# Interface edits in a minibinder against SecB

The target is preprotein translocase subunit SecB from an unclassified Massilimicrobiota.

Target sequence: MSDLVFKGFQIKKIDFQFIDEGKDNASIGYKIEKISDYSYELFLELEFIDSDRNDEKILKLCVQISGLFDFVGDDRENLEIEQIEEIVKINGSAILFPYIRALIQNITSYDTSREIIMLPAINITEVIREIDKNNQMHSKEDKID

Starting binder: MEFERVYIPLDYGYIIVAFYEEDGEVYAYVLEFDEDGNYEVFVVKGVKDGDEYIYRLDDDVVAIKDEDGNVYAEKQ

Backbone model:
């Protein structure tokens, strides 16, 4: 039996600043990096620009975290690299997303001049699955003899 | 190396998971979530406006992709 083991959480970047100009947006980014044969690091990053009409200051917040994940067990050698990366993306993001959501809420709670920022309810695993579906659909169109 | 990104038009329940080009036209691949976390997928054709592309998500909301690749949402 092979299992994905969450080994640790790291904060990679917190960038909290007020800017003069910007337009409201939010994005969530992820990337995966192989550390060794059965060890992966999954990065999750949120970028957020929030302009409060009653407060002329515009907040720019970028938070990046990572999770370290190992596969353990004898059956792990039966996994293709694509299967390993899929498991890390899907299961790892479900583990990390609550952390980054809580971190943003905590960070913004210390600034009493503004309201706390709470990320909307997002099913991060379904979002990642839809990205993969879209990539497959457009990859098929690129396959020509 | 590069992050895979999705764009969340604030306050609106949409997530743009991809932009792509097909037959010379540009499109956005969009998820619309309900209050229970269920979602539907739809595709929006981009309309060029100067150096920007406009993606209408509903009657009130557009997503704009500017010439630098920044993505943001506006309520009309």
């Amino acid at each position: 039996m092979s299992d994905l083991v969450f080994k640790g959480f790291q904060i990679k970047k917190i960038d909290f600043q007020f800017i003069d100009e910007g337009k409201d947006n939010a994005s969530i980014g992820y990337k995966i990096e192989k550390i060794s044969d059965y060890s992966y690091e999954l990065f999750l990053e949120l970028e957020f620009i929030d302009s409060d009409r009653n407060d002329e200051k515009i907040l720019k917040l970028c938070v990046q975290i990572s999770g370290l994940f190992d596969f353990v067990g004898d059956d792990r050698e039966n996994l293709e690299i694509e299967q390993i990366e899929e498991i890390v993306k899907i299961n790892g993001s479900a583990i990390l997303f609550p952390y980054i959501r809580a971190l943003i809420q905590n960070i913004t709670s210390y600034d009493t001049s503004r309201e706390i920022i709470m990320l909307p309810a997002i099913n991060i695993t379904e979002v990642i699955r839809e990205i993969d579906k879209n990539n497959q659909m457009h990859s098929k169109e690129d396959k020509i003899d | 190396m590069e992050f895979e990104r999705v764009y969340i038009p604030l306050d609106y329940g949409y997530i743009i998971v991809a932009f792509y080009e097909e037959d010379g036209e540009v499109y956005a691949y969009v998820l619309e979530f309900d209050e229970d976390g269920n979602y539907e997928v739809f595709v929006v054709k981009g309309v060029k406006d100067g150096d920007e592309y406009i993606y209408r998500l509903d009657d009130d909301v557009v997503a704009i992709k500017d010439e630098d690749g920044n993505v943001y949402a506006e309520k009309q």

All structures and outcomes reported here are model predictions rather than experimental measurements.

## The binder's first strand and nearby sites

Binding-wise, the F3Y variant is predicted to be essentially unchanged from the starting design, which remains the current lead. Binder Phe3 lies in a loop against target Gly29, Tyr30, Lys31, Phe43, Glu45 and Gln64. Tyrosine keeps all but the Gln64 contact, suggesting that either ring suits this surface.

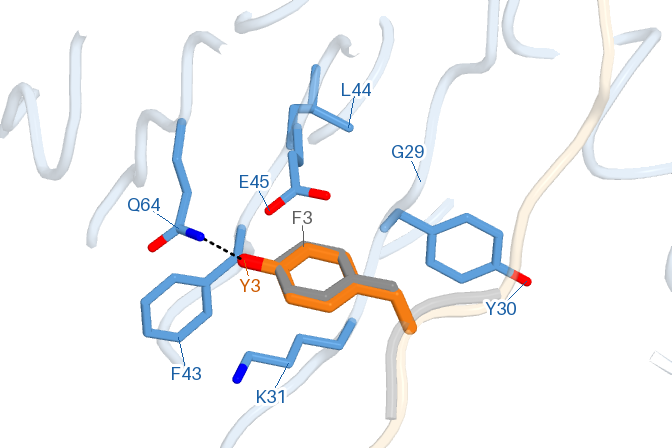
F3Y near target Tyr30, Lys31 and Phe43, with the old side chain gray, the new one orange and target residues blue. In every panel, a dashed line is a polar contact in that particular model; the text counts only contacts that most of the models share.

In silico, the I8L variant's affinity is on par with the current lead. Leucine preserves the first strand's backbone hydrogen bond to target Ala26 and its packing against Ala26 and Ile28, so the exact branching appears unimportant.

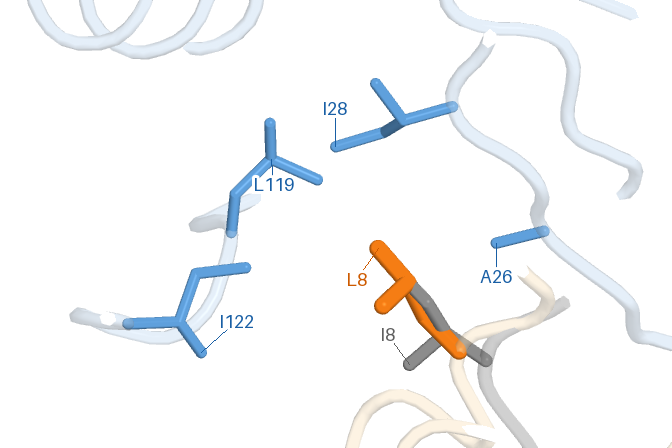
I8L with target Ala26, Ile28, Leu119 and Ile122.

Adding Y7K should make binding much weaker. Binder Tyr7 rests against target Ser27, whereas the lysine variant cannot be placed reliably on the target. A flexible, charged chain may be a poor substitute for the ring on this strand.

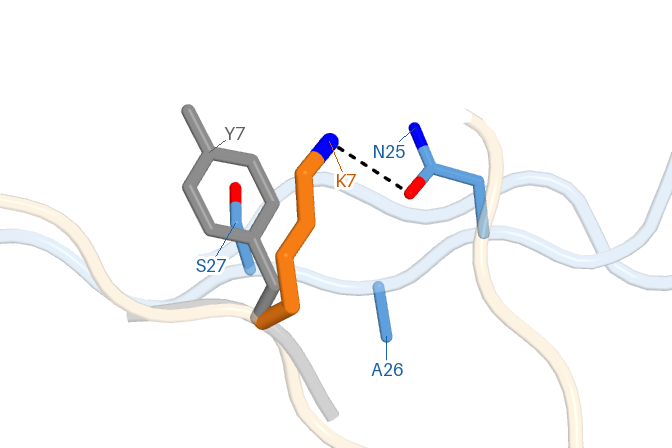
Y7K with target Asn25, Ala26 and Ser27.

With E2D, R5K, Y39K and V41L, the binder is expected to grip the target less well, and its position becomes uncertain. In the current lead, Arg5 hydrogen-bonds to target Ser27 and forms salt bridges with Glu45 and Glu47. Binder Tyr39 hydrogen-bonds to target Glu126 and Glu130, Val41 contacts Glu130, and Glu2 is peripheral. Keeping a positive charge at position 5 is not enough in this combination, though no single edit can be blamed.

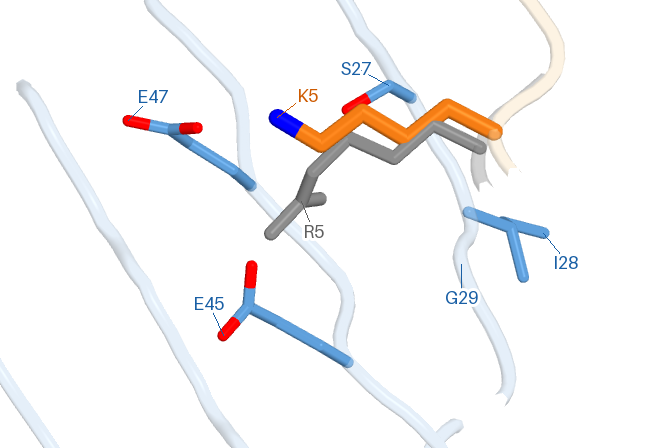
R5K with target Ser27, Glu45 and Glu47.

V6N likely disfavors complex formation strongly. Binder Val6 makes a backbone hydrogen bond to target Ile28 and packs against Ile28, Val127 and Ile131. Asparagine yields no dependable pose, plausibly because its polar amide is costly to bury among these hydrocarbon side chains.

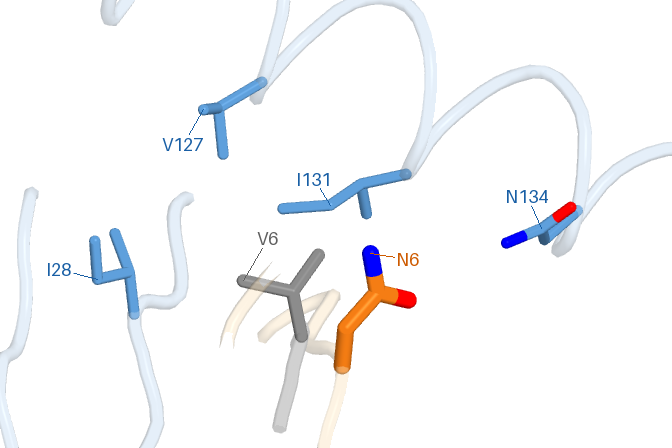
V6N with target Ile28, Val127, Ile131 and Asn134.

The variant combining E2M, F3Y, R5N and L10R has impaired predicted binding and no well-defined placement. Asparagine cannot supply Arg5's salt bridges, and arginine puts a charge where binder Leu10 meets target Ala26 and Phe48. F3Y is tolerated alone, but the contributions here cannot be separated.

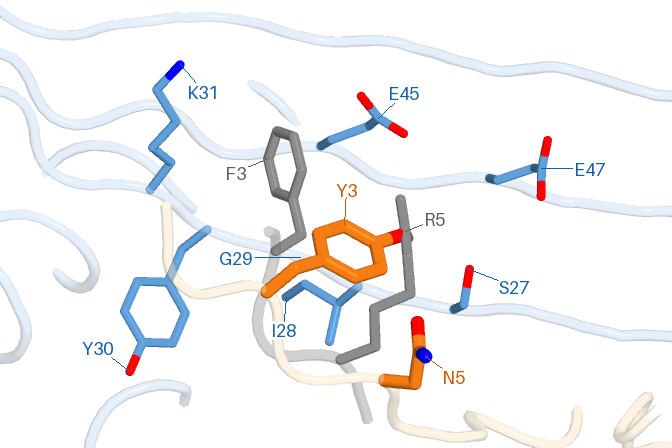
F3Y and R5N with target Ser27, Tyr30, Lys31, Glu45 and Glu47.

With F3L, Y7V, Y20Q and A73M together, computed affinity falls far below the current lead. The binder gives up the rings of Phe3, Tyr7 and Tyr20, the last of which contacts target His138, while Ala73 only grazes target Asp24. Lost aromatic packing is a possible cause, but the variant's pose is too uncertain to confirm it.

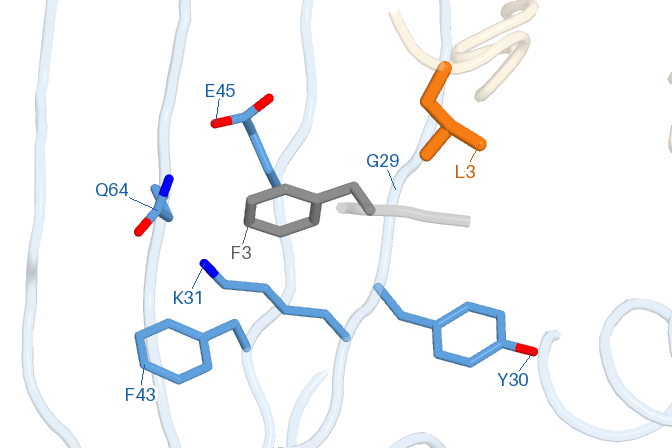
F3L laid onto the earlier design's pose, with target Tyr30, Lys31 and Phe43.

## The helix-facing surface

Adding A18V, Y29F, G37D and Y39F should weaken binding greatly. The phenylalanines lack the hydroxyls with which binder Tyr29 bonds to target Glu130, and Tyr39 to Glu126 and Glu130. Binder Ala18 lies against target Asn134, and Gly37 makes no lasting contact. The missing hydroxyls may matter, although the edits are not isolated and no reliable complex emerges.

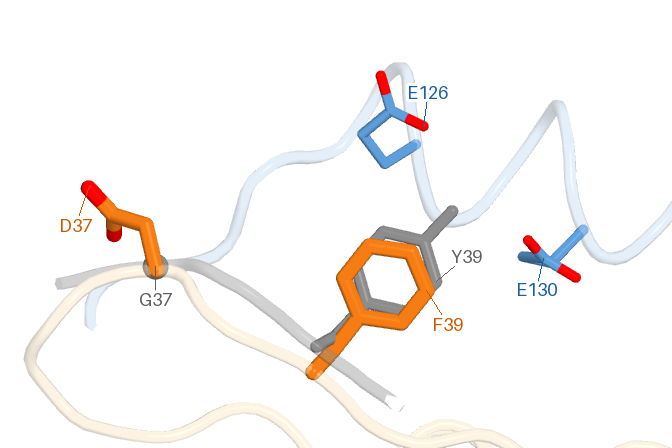
Y39F and G37D laid onto the earlier design's pose, with target Glu126 and Glu130.

With V6A, the binder is predicted to grip the target far better, and this variant becomes the current lead. Alanine keeps the backbone bond to target Ile28 but gives up valine's packing on Ile28, Val127 and Ile131. Taken with V6N, this suggests a tight site where a small nonpolar residue lets the strand settle. Binder Glu4 and Phe19 also gain contacts with target Lys143 and Ile144, but similar ones accompany F3Y without benefit.

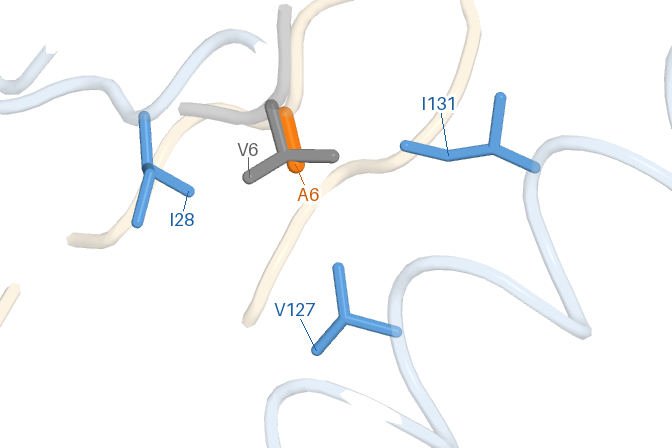
V6A with target Ile28, Val127 and Ile131.

## The interface rim and adjoining strands

V71Q likely imposes a large penalty on complex formation. Both residues at this position in the binder's last strand merely brush target Asn25, so local contacts do not explain the result. Elsewhere, binder Arg5 loses its hydrogen bond to target Ser27, and Glu4 its salt bridge to Lys143.

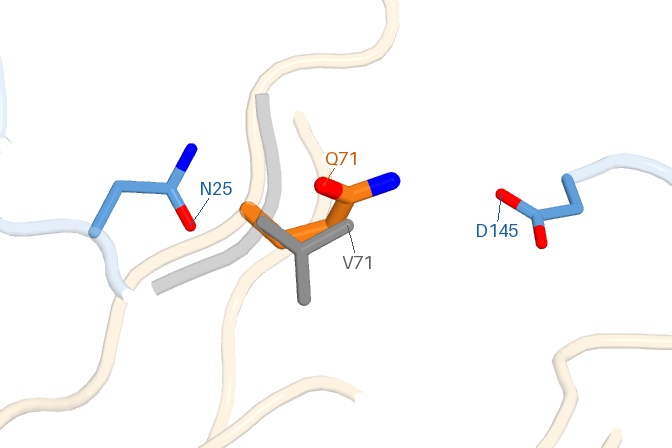
V71Q with target Asn25 and Asp145.

Binding-wise, the variant carrying R5M, L10I, Y39H and A73L is predicted to be severely impaired. Methionine cannot reproduce Arg5's salt bridges to target Glu45 and Glu47, and the shorter histidine may not reach Glu126 and Glu130 as Tyr39 does. The other edits lie beside target Ala26 and Asp24. With no trustworthy pose, the cause remains unresolved.

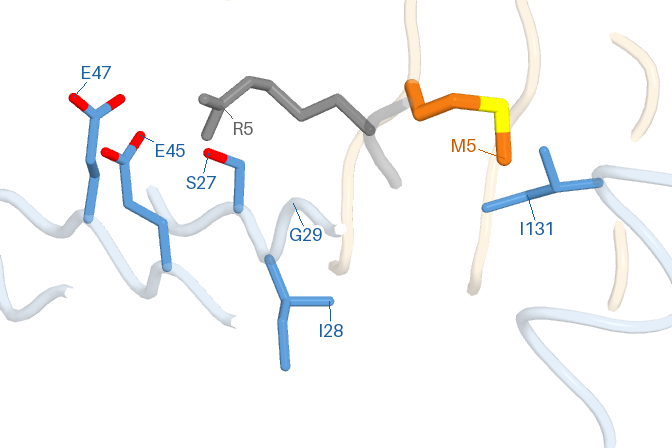
R5M laid onto the earlier design's pose, with target Ser27, Glu45 and Glu47.

In silico, the Y20M variant's affinity declines relative to the current lead. Tyr20, on the binder's second strand, packs against target His138, whereas methionine only skims Asn134. Neighboring Phe19 also loses its hold on target Ile144. The ring may help seat this edge against the helix.

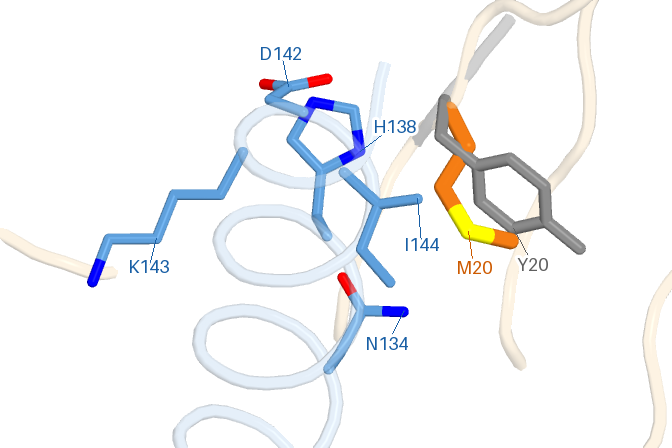
Y20M with target Asn134, His138 and Ile144.

Adding E2D should make little difference to binding. Binder Glu2 has only glancing contact with target Tyr30 and Lys31, and aspartate keeps both the charge and a slight contact with Lys31.

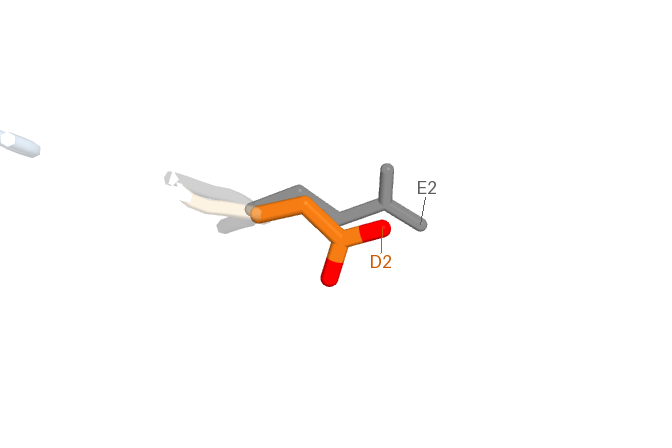
E2D, with no target residue close enough to be drawn.

With L10E, the binder's predicted grip improves, and the edit joins V6A in the current lead. Leu10's loop contact with target Ala26 disappears, and glutamate finds no steady partner, while binder Tyr12 now packs against target Pro120. The gain may be indirect, perhaps through a shift of the loop.

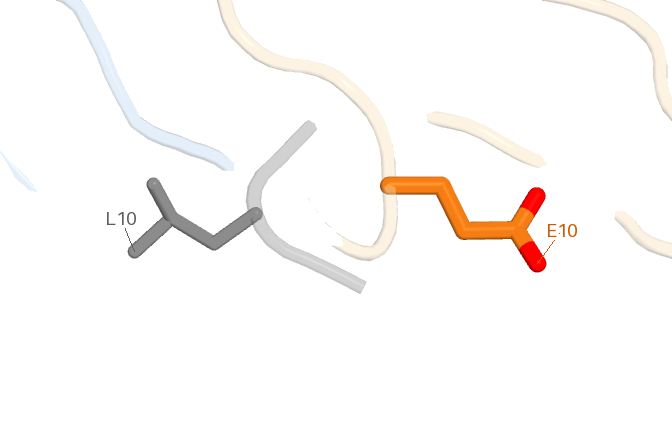
L10E, with the old binder laid onto the new pose and no target residue close enough to be drawn.

E21Q likely leaves complex formation unaffected. Glutamine retains the second strand's backbone bond to target Asp142 and adds packing on Asp142 and Ile144, while binder Tyr12 loses target Pro120. Removing a negative charge from this acidic neighborhood brings no evident net benefit.

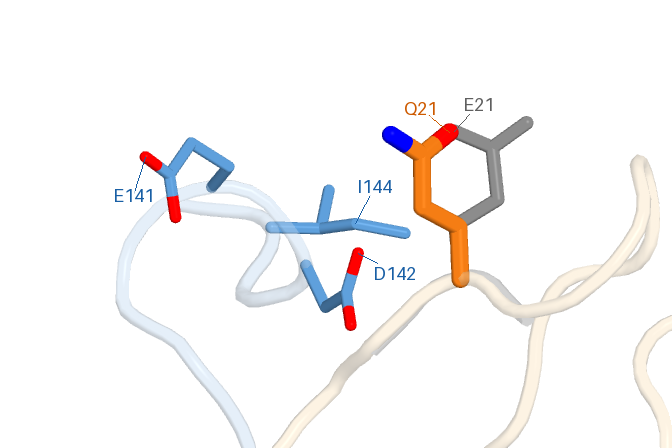
E21Q with target Glu141, Asp142 and Ile144.

Together, E2D, Y7L, P9L and Y20L leave modelled binding impaired. Binder Leu20 still packs on target His138, but Leu7 has only slight contact with Ser27, and Leu9 loses proline's marginal touch on Asp24. Binder Arg5 also loses its bond to Ser27. Looser packing at position 7 would fit the Y7K result, but is not isolated here.

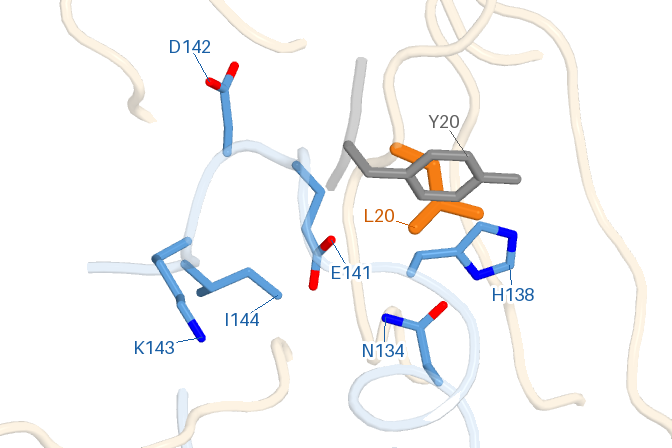
Y20L with target Asn134, His138 and Asp142.

With P9L, Y14M, Y29K and K75E, computed affinity improves over the current lead, and all four edits are kept. Only position 29 engages the target steadily: tyrosine bonds to Glu130 and packs on Asn134 and Met137, whereas lysine bonds to and packs on Asn134. Binder Ile8 gains packing on target Ile28 and Ile122, and Glu10 replaces Tyr12 against target Pro120. Lysine may suit the nearby acidic surface, but the credit belongs to the set.

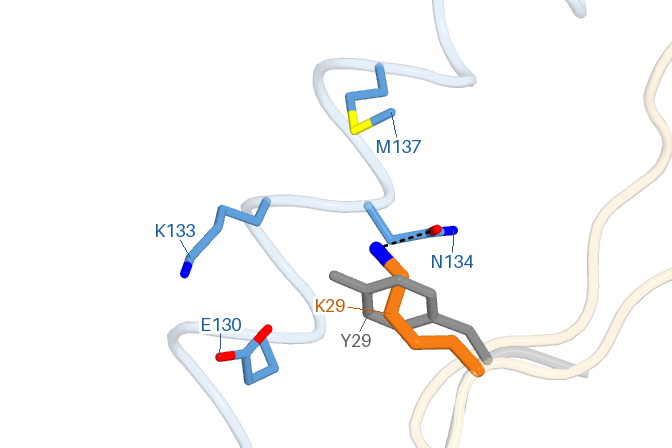
Y29K with target Glu130, Lys133, Asn134 and Met137.

Adding M1H should make binding weaker. The binder's terminal methionine lightly touches target Lys31 and Glu33, and histidine only Lys31, which explains little. More distant losses may contribute, including binder Ile8's packing on target Ile28 and Glu10's on Pro120.

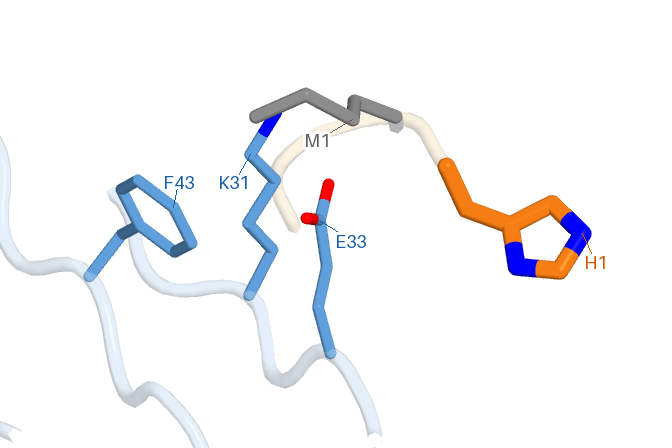
M1H with target Lys31, Glu33 and Phe43.

## The complete interface

The best design carries V6A, P9L, L10E, Y14M, Y29K and K75E. It is predicted to bind far better than the starting design, with a confidently modelled interface.

Final binder: MEFERAYILEDYGMIIVAFYEEDGEVYAKVLEFDEDGNYEVFVVKGVKDGDEYIYRLDDDVVAIKDEDGNVYAEEQ

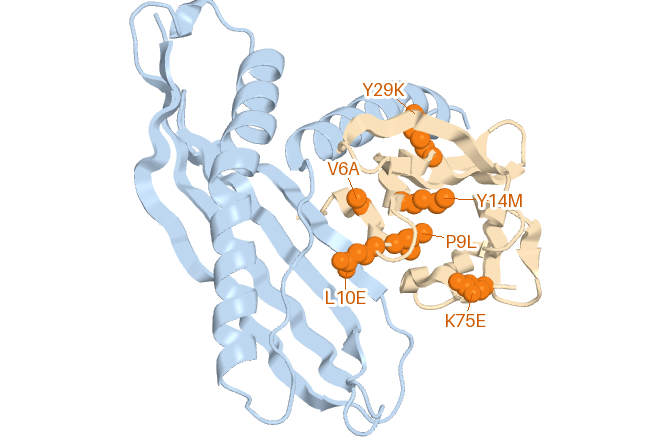
The final complex, with the target pale blue, the binder pale orange and side chains that differ from the start as orange spheres.

The predictions favor a binder whose first strand pairs with the target's, through backbone bonds from Glu4, Ala6 and Ile8 to target Tyr30, Ile28 and Ala26. Position 6 does best small and nonpolar. Position 3 accepts phenylalanine or tyrosine, position 8 isoleucine or leucine, and the loop does better with glutamate than leucine at position 10. Binder Tyr7 and Tyr20 are best kept against target Ser27 and His138.

Along the target helix, binder Ile15, Val17 and Leu31 cover Val127 and Ile131, and Lys29 bonds to Asn134. Binder Arg5 pairs with target Glu45 and Glu47, and Tyr39 with Glu126 and Glu130. Every variant replacing either fares worse, though always alongside other edits.

The predictions argue against asparagine at position 6, lysine at 7 and methionine at 20. They also disfavor glutamine at 71 and histidine at 1, so even positions with little target contact need care.